# Side-chain swaps in a minibinder against a putative gamma-glutamylcyclotransferase

The target is a putative gamma-glutamylcyclotransferase from Planctomycetota, possibly a single domain of the full protein. The site considered here consists mostly of β-strands.

Target sequence: MNLFTYGSLMFDEVWSRLVHGAYVKRAARLRGFARRRVQGDVYPVIVRSHDGDWVDGVVYFDIDPDDLRRLDLFEADAYDRQSHVILVEGCEEHWADAYVLKDGYRHMIHDCQWDPQWFEREALPIFLGNYRGFH

Starting minibinder, 69 residues: MTLMEQANAKQDALLDEFLRKMREAGLKATDNPYEFRDSKDAKAREIYAEYKRGVDALRDEFERAKAAQ

Predicted complex (target, then binder):
């Protein structure tokens, strides 16, 4: 199973704290979704959008079942893991799962775009300080 | 049509069928069928399970088509 990531999981500082295995990592794009900020926090969500919309992210290939359970526990409160086709490095189609915001959490969405460069520079140290994973 | 375009169109058709079945059952639904996996309504869970089986079959079809390229 391949995992498409679009937020905190794109960064090695987060990823390596959650998973035990080593995986091939590539740039990828998911069609038909929009990435938005969460009100009152530093991480993003994706929601269904127009077919012309794309989310840029990172795919990790062939996730081990034990690591997948760790990732699901990390994301469990707000997200469902959904299966979609992605474009890897702009040209190769792959089937991958992505974490998509549950409808019961839609009140958390800001209309603001989420900026990965901002997150890495400004939010990541705060995010890592509040992190509770590794169970 | 690319493999991605074919898969997206078939997945859209699965979503449309999910929404149609939810509506015919008198159930409110969103464009996120995965939220009904653990619904308290048994019919909603059944309609979700049909959707999910369709997605899994589509993934298998996609992987076979890709391997034939």
């Amino acid at each position: 199973m391949n995992l498409f990531t679009y937020g905190s999981l794109m960064f090695d500082e987060v990823w390596s704290r959650l998973v035990h295995g080593a995986y091939v990592k590539r740039a990828a794009r998911l069609r038909g979704f929009a990435r938005r900020r969460v009100q009152g926090d530093v991480y993003p969500v994706i929601v269904r959008s127009h077919d012309g919309d794309w989310v840029d992210g990172v795919v990790y290939f062939d996730i081990d079942p034990d690591d997948l359970r760790r990732l699901d526990l990390f994301e469990a409160d707000a997200y469902d893991r959904q299966s979609h086709v992605i474009l890897v490095e702009g040209c190769e189609e792959h089937w991958a799962d992505a974490y998509v915001l549950k409808d019961g959490y839609r009140h958390m969405i800001h209309d603001c775009q989420w900026d990965p460069q901002w997150f890495e520079r400004e939010a990541l140290p705060i995010f890592l300080g509040n992190y509770r994973g590794f169970h | 049509m690319t493999l991605m375009e074919q898969a997206n169109a078939k997945q859209d058709a699965l979503l449309d069928e999910f929404l149609r079945k939810m509506r015919e059952a008198g159930l409110k639904a969103t464009d996120n069928p995965y939220e009904f996996r653990d619904s308290k309504d048994a019919k909603a869970r059944e309609i979700y399970a049909e959707y999910k089986r369709g997605v899994d079959a589509l993934r298998d079809e996609f992987e076979r088509a890709k391997a034939a390229q």

All structures and binding outcomes here are computed, not measured. Each candidate applies one or more swaps to the best design so far and is compared with it. Swapped residues always belong to the binder.

## Candidate 1: Y34D

Y34D replaces a tyrosine in helix 2, whose contacts are unknown because the starting design cannot be reliably placed on the target. The prediction is that this swap may render the binder less potent. The variant's placement is also uncertain, so contacts offer no explanation. Y34 stays.

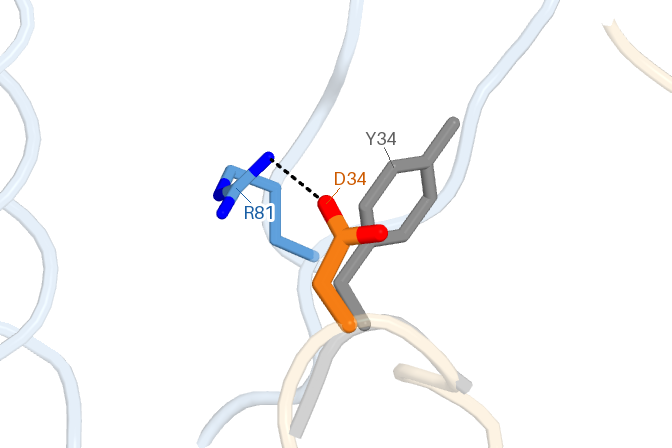
Y34D near target R81, with the old binder overlaid on the new pose, the old side chain gray, the new one orange and the target residue blue. In every panel, a dashed line is a polar contact in that particular model; the description keeps to bonds found in a majority of the models.

## Candidate 2: V55H

V55H puts histidine in place of a helix 3 valine with no established partners. Checked computationally, it looks like a downgrade. Histidine is larger and more polar, but there is no dependable pose to show whether that matters. V55 is retained.

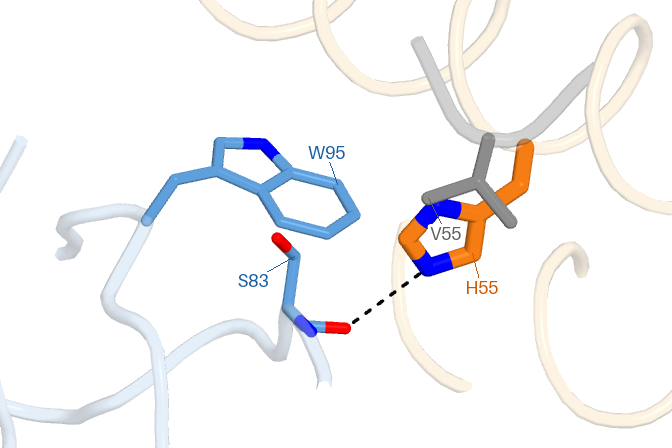
V55H beside target S83 and W95.

## Candidate 3: F62I

F62I exchanges an aromatic ring in helix 3, its contacts likewise undefined, for a branched aliphatic side chain. The swap renders the binder less potent in the prediction. The binding geometry remains unresolved, as does the reason for the decline, and the starting design stands.

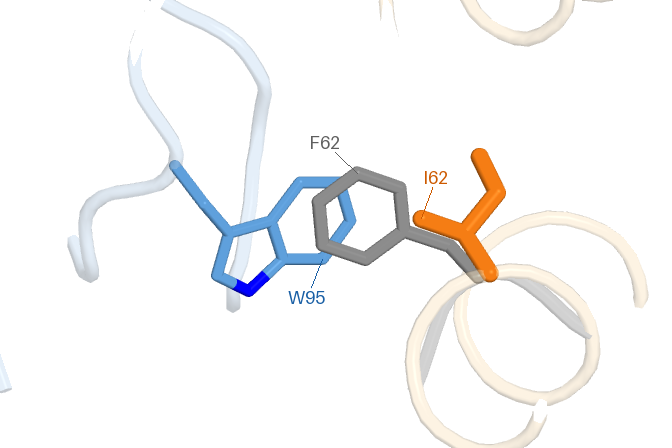
F62I near target W95, with the old binder overlaid on the new pose.

## Candidate 4: R59K

R59K substitutes lysine for a helix 3 arginine whose partners are unknown. With this swap, the binder's predicted hold on the target tightens.

A defined pose emerges, in which K59 hydrogen-bonds to target S83 and rests against target W95. Both side chains are positive, so shape may be the difference: lysine can lay its methylenes along an indole ring and ends in a smaller group than arginine. R59K is carried forward.

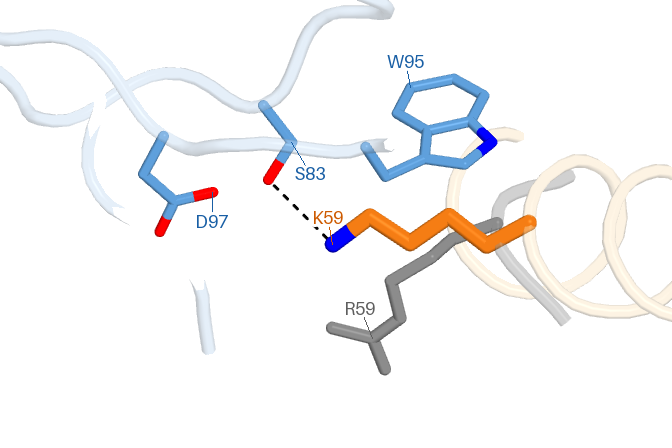
R59K with target S83, W95 and D97.

## Candidate 5: L15R, F62L and E63D

In helix 1, L15 grazes target R48. In helix 3, F62 lies against target E93 and W95, and E63 just reaches the same tryptophan. The modelled grip of the L15R, F62L and E63D variant loosens.

R15 brings positive charge near target R48, L62 keeps only target W95, and D63 has no lasting contact. Binder D12 and R37 gain salt bridges to target R31 and D80, respectively, while binder D31 loses its bonds to target R48. Repulsion and the missing ring may both contribute, but their effects cannot be separated. None of these swaps is kept.

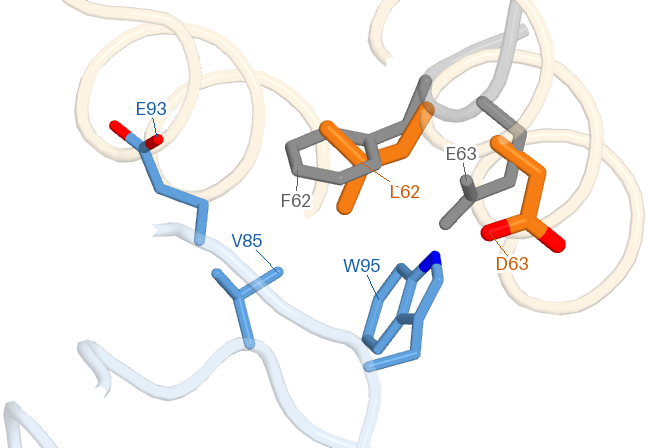
F62L and E63D with target V85, E93 and W95.

## Candidate 6: Q11R

Q11R alters a helix 1 glutamine that hydrogen-bonds to the backbone of target S83 and leans on target W95. Relative to the best design so far, the swap may leave the binder less potent, according to the prediction. No reliable pose remains. Arginine is perhaps too long to reproduce the backbone bond while fitting beside the tryptophan, and Q11 stays.

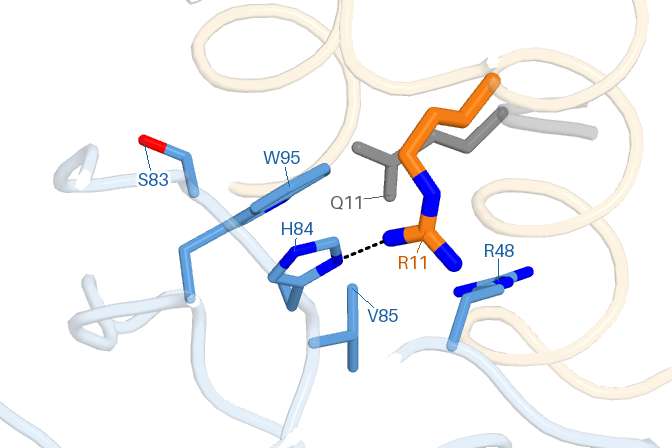
Q11R with target R48, S83, H84, V85 and W95.

## Candidate 7: E35R

E35R reverses a charge in helix 2, where the glutamate touches target K102, bonds to the backbone of target D103 and sits near the acidic target D80. On computational inspection, it looks like a severe downgrade.

The binder can no longer be placed with confidence. Although a positive charge might seem suited to the nearby aspartates, arginine may be too bulky here or be repelled by target K102. The swap is discarded.

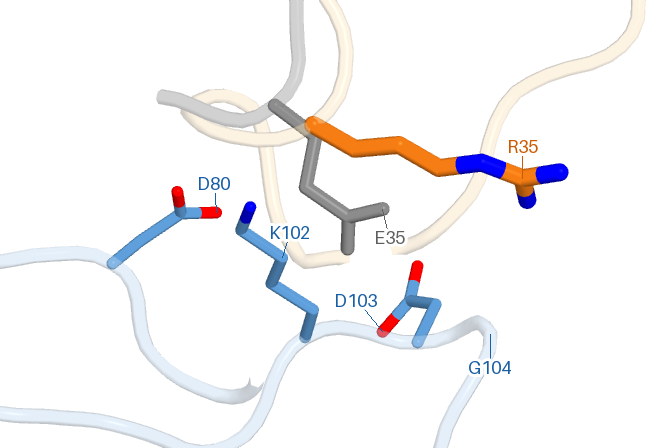
E35R with target D80, K102, D103 and G104.

## Candidate 8: A7S and Y34R

In helix 1, A7 lightly touches target V85 and W95, while Y34 lies against target D80 and Q82 and bonds to the backbone of target S83. Together, A7S and Y34R are predicted to render the binder far less potent.

The pose becomes uncertain. Serine adds polarity beside a hydrophobic patch, and arginine removes the phenol that supplied both packing and a hydrogen bond. Either could be responsible, and neither is kept.

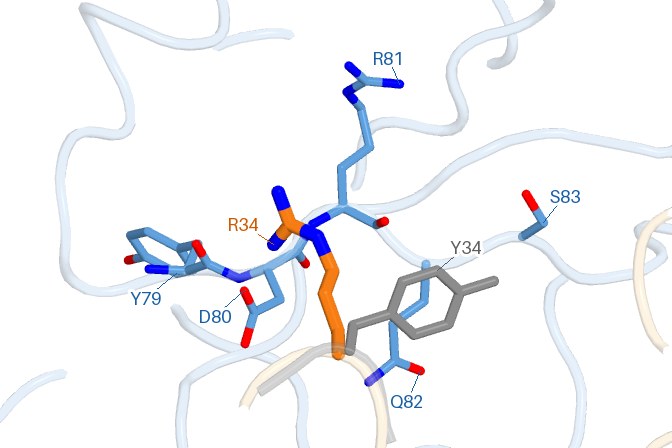
Y34R overlaid on the earlier pose, near target D80, Q82 and S83.

## Candidate 9: K66R

K66R changes a helix 3 lysine that hydrogen-bonds to target H94 and the backbone of target E93. With this swap, the computed hold on the target loosens. The variant lacks a trustworthy pose. Since the charge is preserved, the reach or compact tip of lysine probably matters. K66 remains.

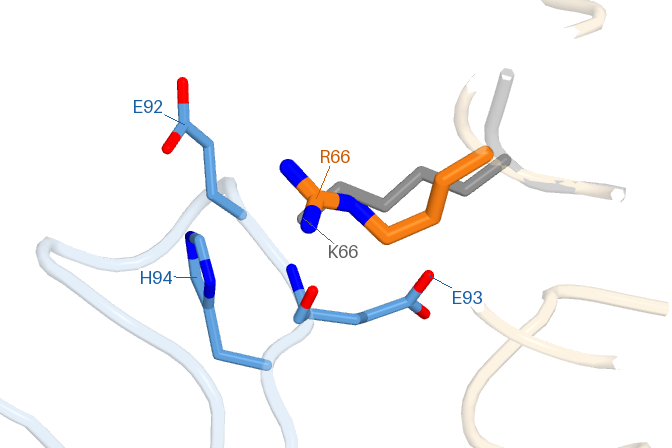
K66R with target E92, E93 and H94.

## Candidate 10: A7M

A7M lengthens the alanine that only skims target V85 and W95. The predicted grip of this variant tightens.

M7 now sits firmly against both residues, suggesting that its flexible, nonpolar chain fills space that alanine leaves open. Binder V55 and F62 also gain contact with target W95 and H94, respectively, while binder E35 stops packing against target D103. A7M joins R59K.

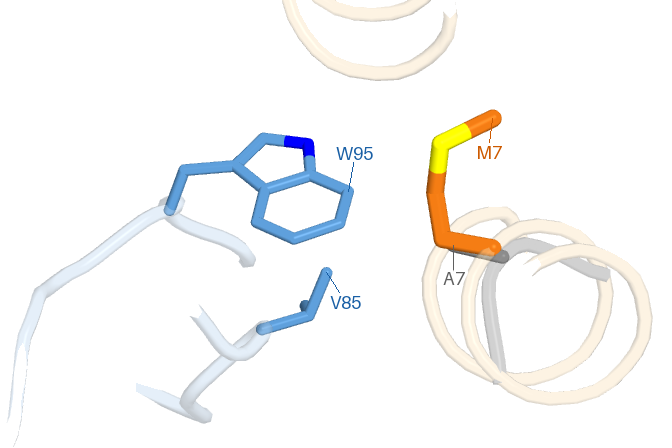
A7M beside target V85 and W95.

## Candidate 11: L58M

L58M replaces a helix 3 leucine that rests on target W95. The calculation suggests that it may render the binder far less potent. No well-defined pose survives. Methionine is also hydrophobic, so leucine's branched shape may be what fits the tryptophan or steadies the binder's own helices. L58 is retained.

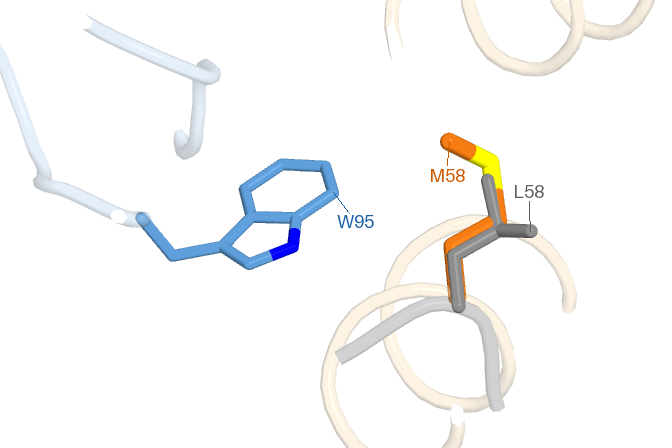
L58M beside target W95.

## Candidate 12: M4L and A65L

In helix 1, M4 contacts target W54, V85, I86, L87 and E93, whereas A65 in helix 3 has no persistent target partner. Checked computationally, M4L with A65L looks like an upgrade.

L4 lies against target W54, V85 and E93, and its backbone hydrogen-bonds to that glutamate. L65 still makes no regular contact. Leucine might fit the patch more neatly at position 4 or support the fold at position 65, but the contacts do not settle which. Both swaps are carried forward.

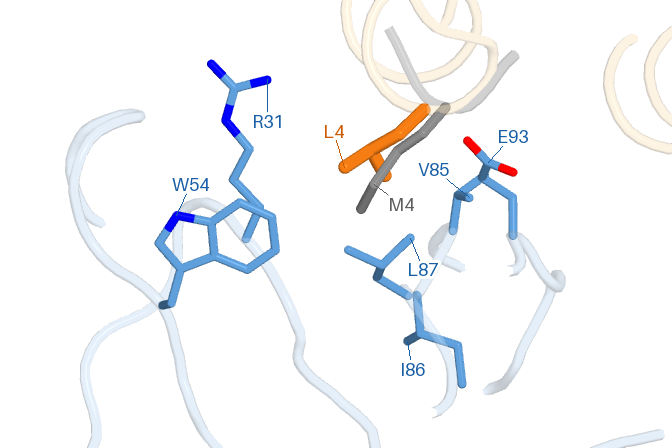
M4L with target R31, W54, V85, I86, L87 and E93.

## Candidate 13: D31K

D31K reverses the charge of a loop aspartate that engages target R48 through packing, a salt bridge and a backbone hydrogen bond, while lying near the acidic target D103. The swap renders the binder much less potent in the model.

Its placement becomes unreliable. Lysine presumably turns attraction to target R48 into repulsion, outweighing any benefit near target D103, although a change in loop shape is also possible. D31 stays.

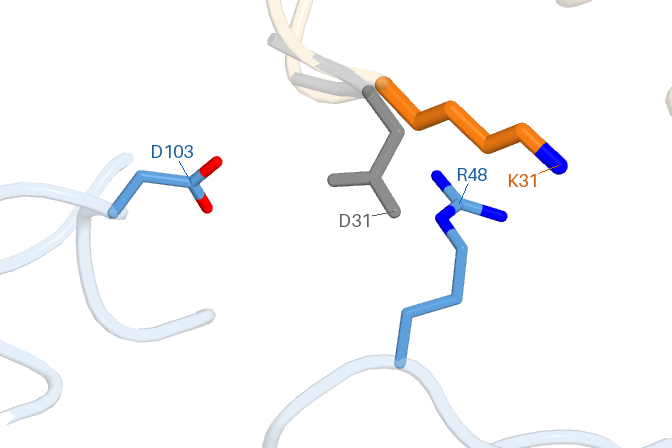
D31K overlaid on the earlier pose, near target R48 and D103.

## Candidate 14: E35G and Y48F

Binder E35 touches target K102 and bonds to the backbone of target D103, with its charge close to those of target D80 and D103. Binder Y48, in helix 3, has no lasting target contact. With E35G and Y48F, the predicted hold loosens sharply.

G35 only brushes the aspartates. New hydrogen bonds form, including from binder T30 and N32 to target D103. However, binder L4 leaves target W54, binder D31 loses its salt bridge to target R48, and binder N32 loses its bond to target D80. Either swap might cause this rearrangement, and the pair is set aside.

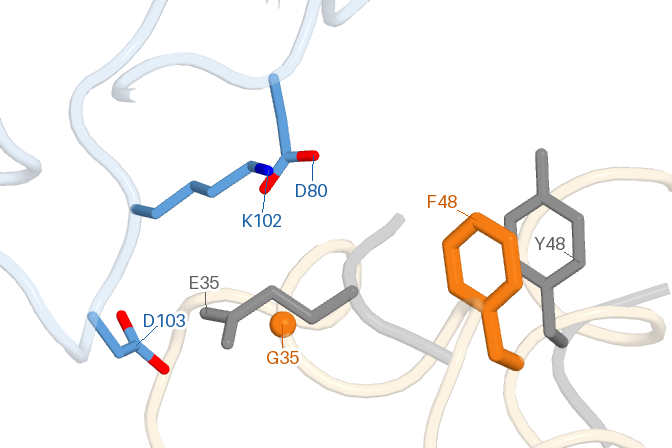
E35G and Y48F, with target D80, K102 and D103.

## Candidate 15: A9E, E35G and Y51F

Neither A9 in helix 1 nor Y51 in helix 3 consistently touches the target, while E35 again starts among target D80, K102 and D103. The computed grip of the A9E, E35G and Y51F variant tightens.

E9 and F51 remain without steady partners, and G35 grazes target D80. Binder T30 gains a hydrogen bond to target D103, binder D12 is no longer near the like-charged target D51, and binder Y34 loses contact with target D80. Reduced repulsion may help, but E35G also occurs in the preceding candidate, so the accompanying swaps evidently matter, perhaps through the binder's fold. All three are carried forward.

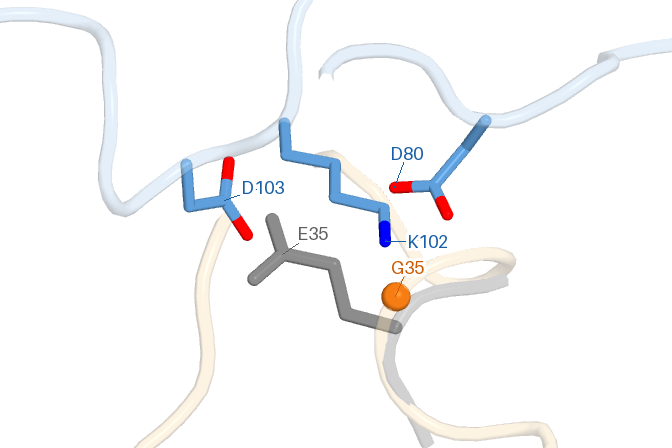
E35G with target D80, K102 and D103.

## Candidate 16: M7F, G35F and K52R

M7 rests on target V85 and W95, G35 just reaches target D80, and K52 in helix 3 has no regular target partner. By prediction, M7F, G35F and K52R may render the binder far less potent than the best design so far.

The complex loses its defined geometry. A rigid ring could crowd position 7 or 35, though no swap is tested alone. None is adopted.

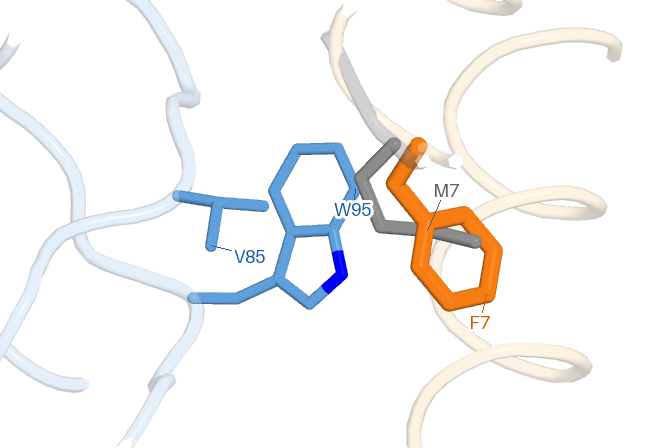
M7F overlaid on the earlier pose, near target V85 and W95.

## Candidate 17: Y34F and F62M

Y34 contacts target Q82 and bonds to the backbone of target S83, while F62 spans target E93, H94 and W95. Evaluated computationally, Y34F with F62M looks like a major downgrade.

No dependable pose results. Phenylalanine lacks tyrosine's hydrogen-bonding hydroxyl, and methionine lacks a flat aromatic face, so either loss or both could account for the decline. Y34 and F62 stay.

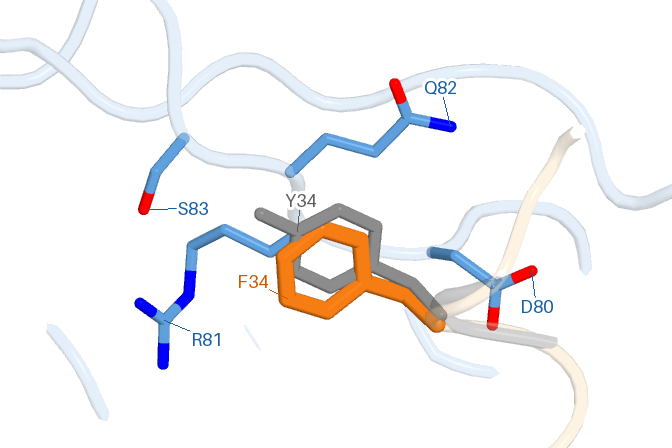
Y34F overlaid on the earlier pose, near target D80, R81, Q82 and S83.

## Candidate 18: L4M, D31N and Y34I

L4 now contacts target W54, V85, L87 and E93. D31 lies against target R48 near target D103, and Y34 engages target Q82 and S83. Together, L4M, D31N and Y34I are expected to render the binder far less potent.

The variant cannot be positioned reliably. Every candidate lacking Y34 fares worse, which makes its loss a plausible cause, but the other swaps may contribute. All three are discarded.

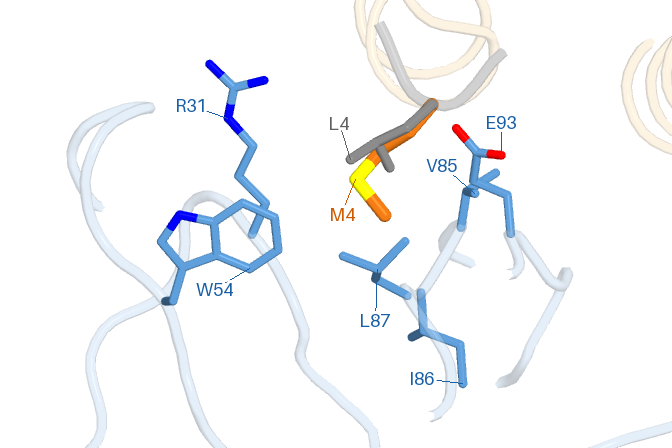
L4M with target R31, W54, V85, I86, L87 and E93.

## The resulting design and the target's preferences

Candidate 15 is the best design overall, carrying M4L, A7M, A9E, E35G, Y51F, R59K and A65L. It is predicted to bind far better than the starting design, with a confidently modelled interface.

Final sequence: MTLLEQMNEKQDALLDEFLRKMREAGLKATDNPYGFRDSKDAKAREIYAEFKRGVDALKDEFERLKAAQ

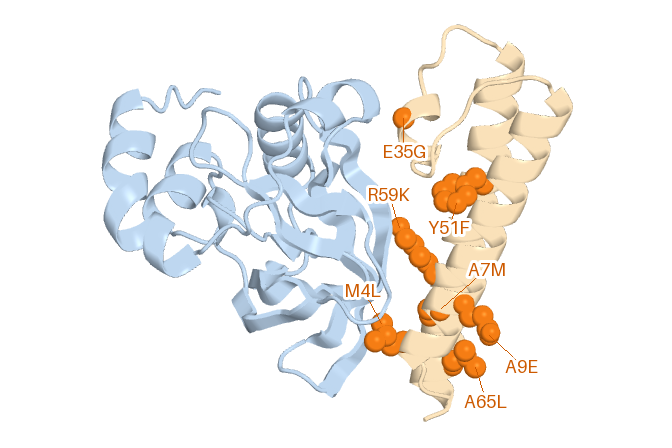
The whole final complex, with the target pale blue, the binder pale orange and side chains that differ from the start as orange spheres.

The predictions favor close nonpolar packing around target W95, supplied by binder M7, V55, L58 and F62 along with the side chains of Q11 and K59. Shape appears to matter, with flexible methionine preferred at binder position 7, valine at 55, leucine at 58 and an aromatic ring at 62. Binder L4 extends this surface over target W54, V85 and L87.

Around that patch, the favored polar groups are binder Q11, Y34 and K59, which hydrogen-bond to target S83, and binder K66, which pairs with target E92 and the backbone of target E93. In the binder's loop, T30 bonds to target D103, N32 bonds to target D80 and Q82, and acidic D31 lies against target R48.

The predictions disfavor arginine at binder positions 11, 59 and 66, lysine at 31, methionine at 58 and replacement of Y34 or F62. Large side chains at position 35 also appear unsuitable, and glycine there is favored only in combination with A9E and Y51F.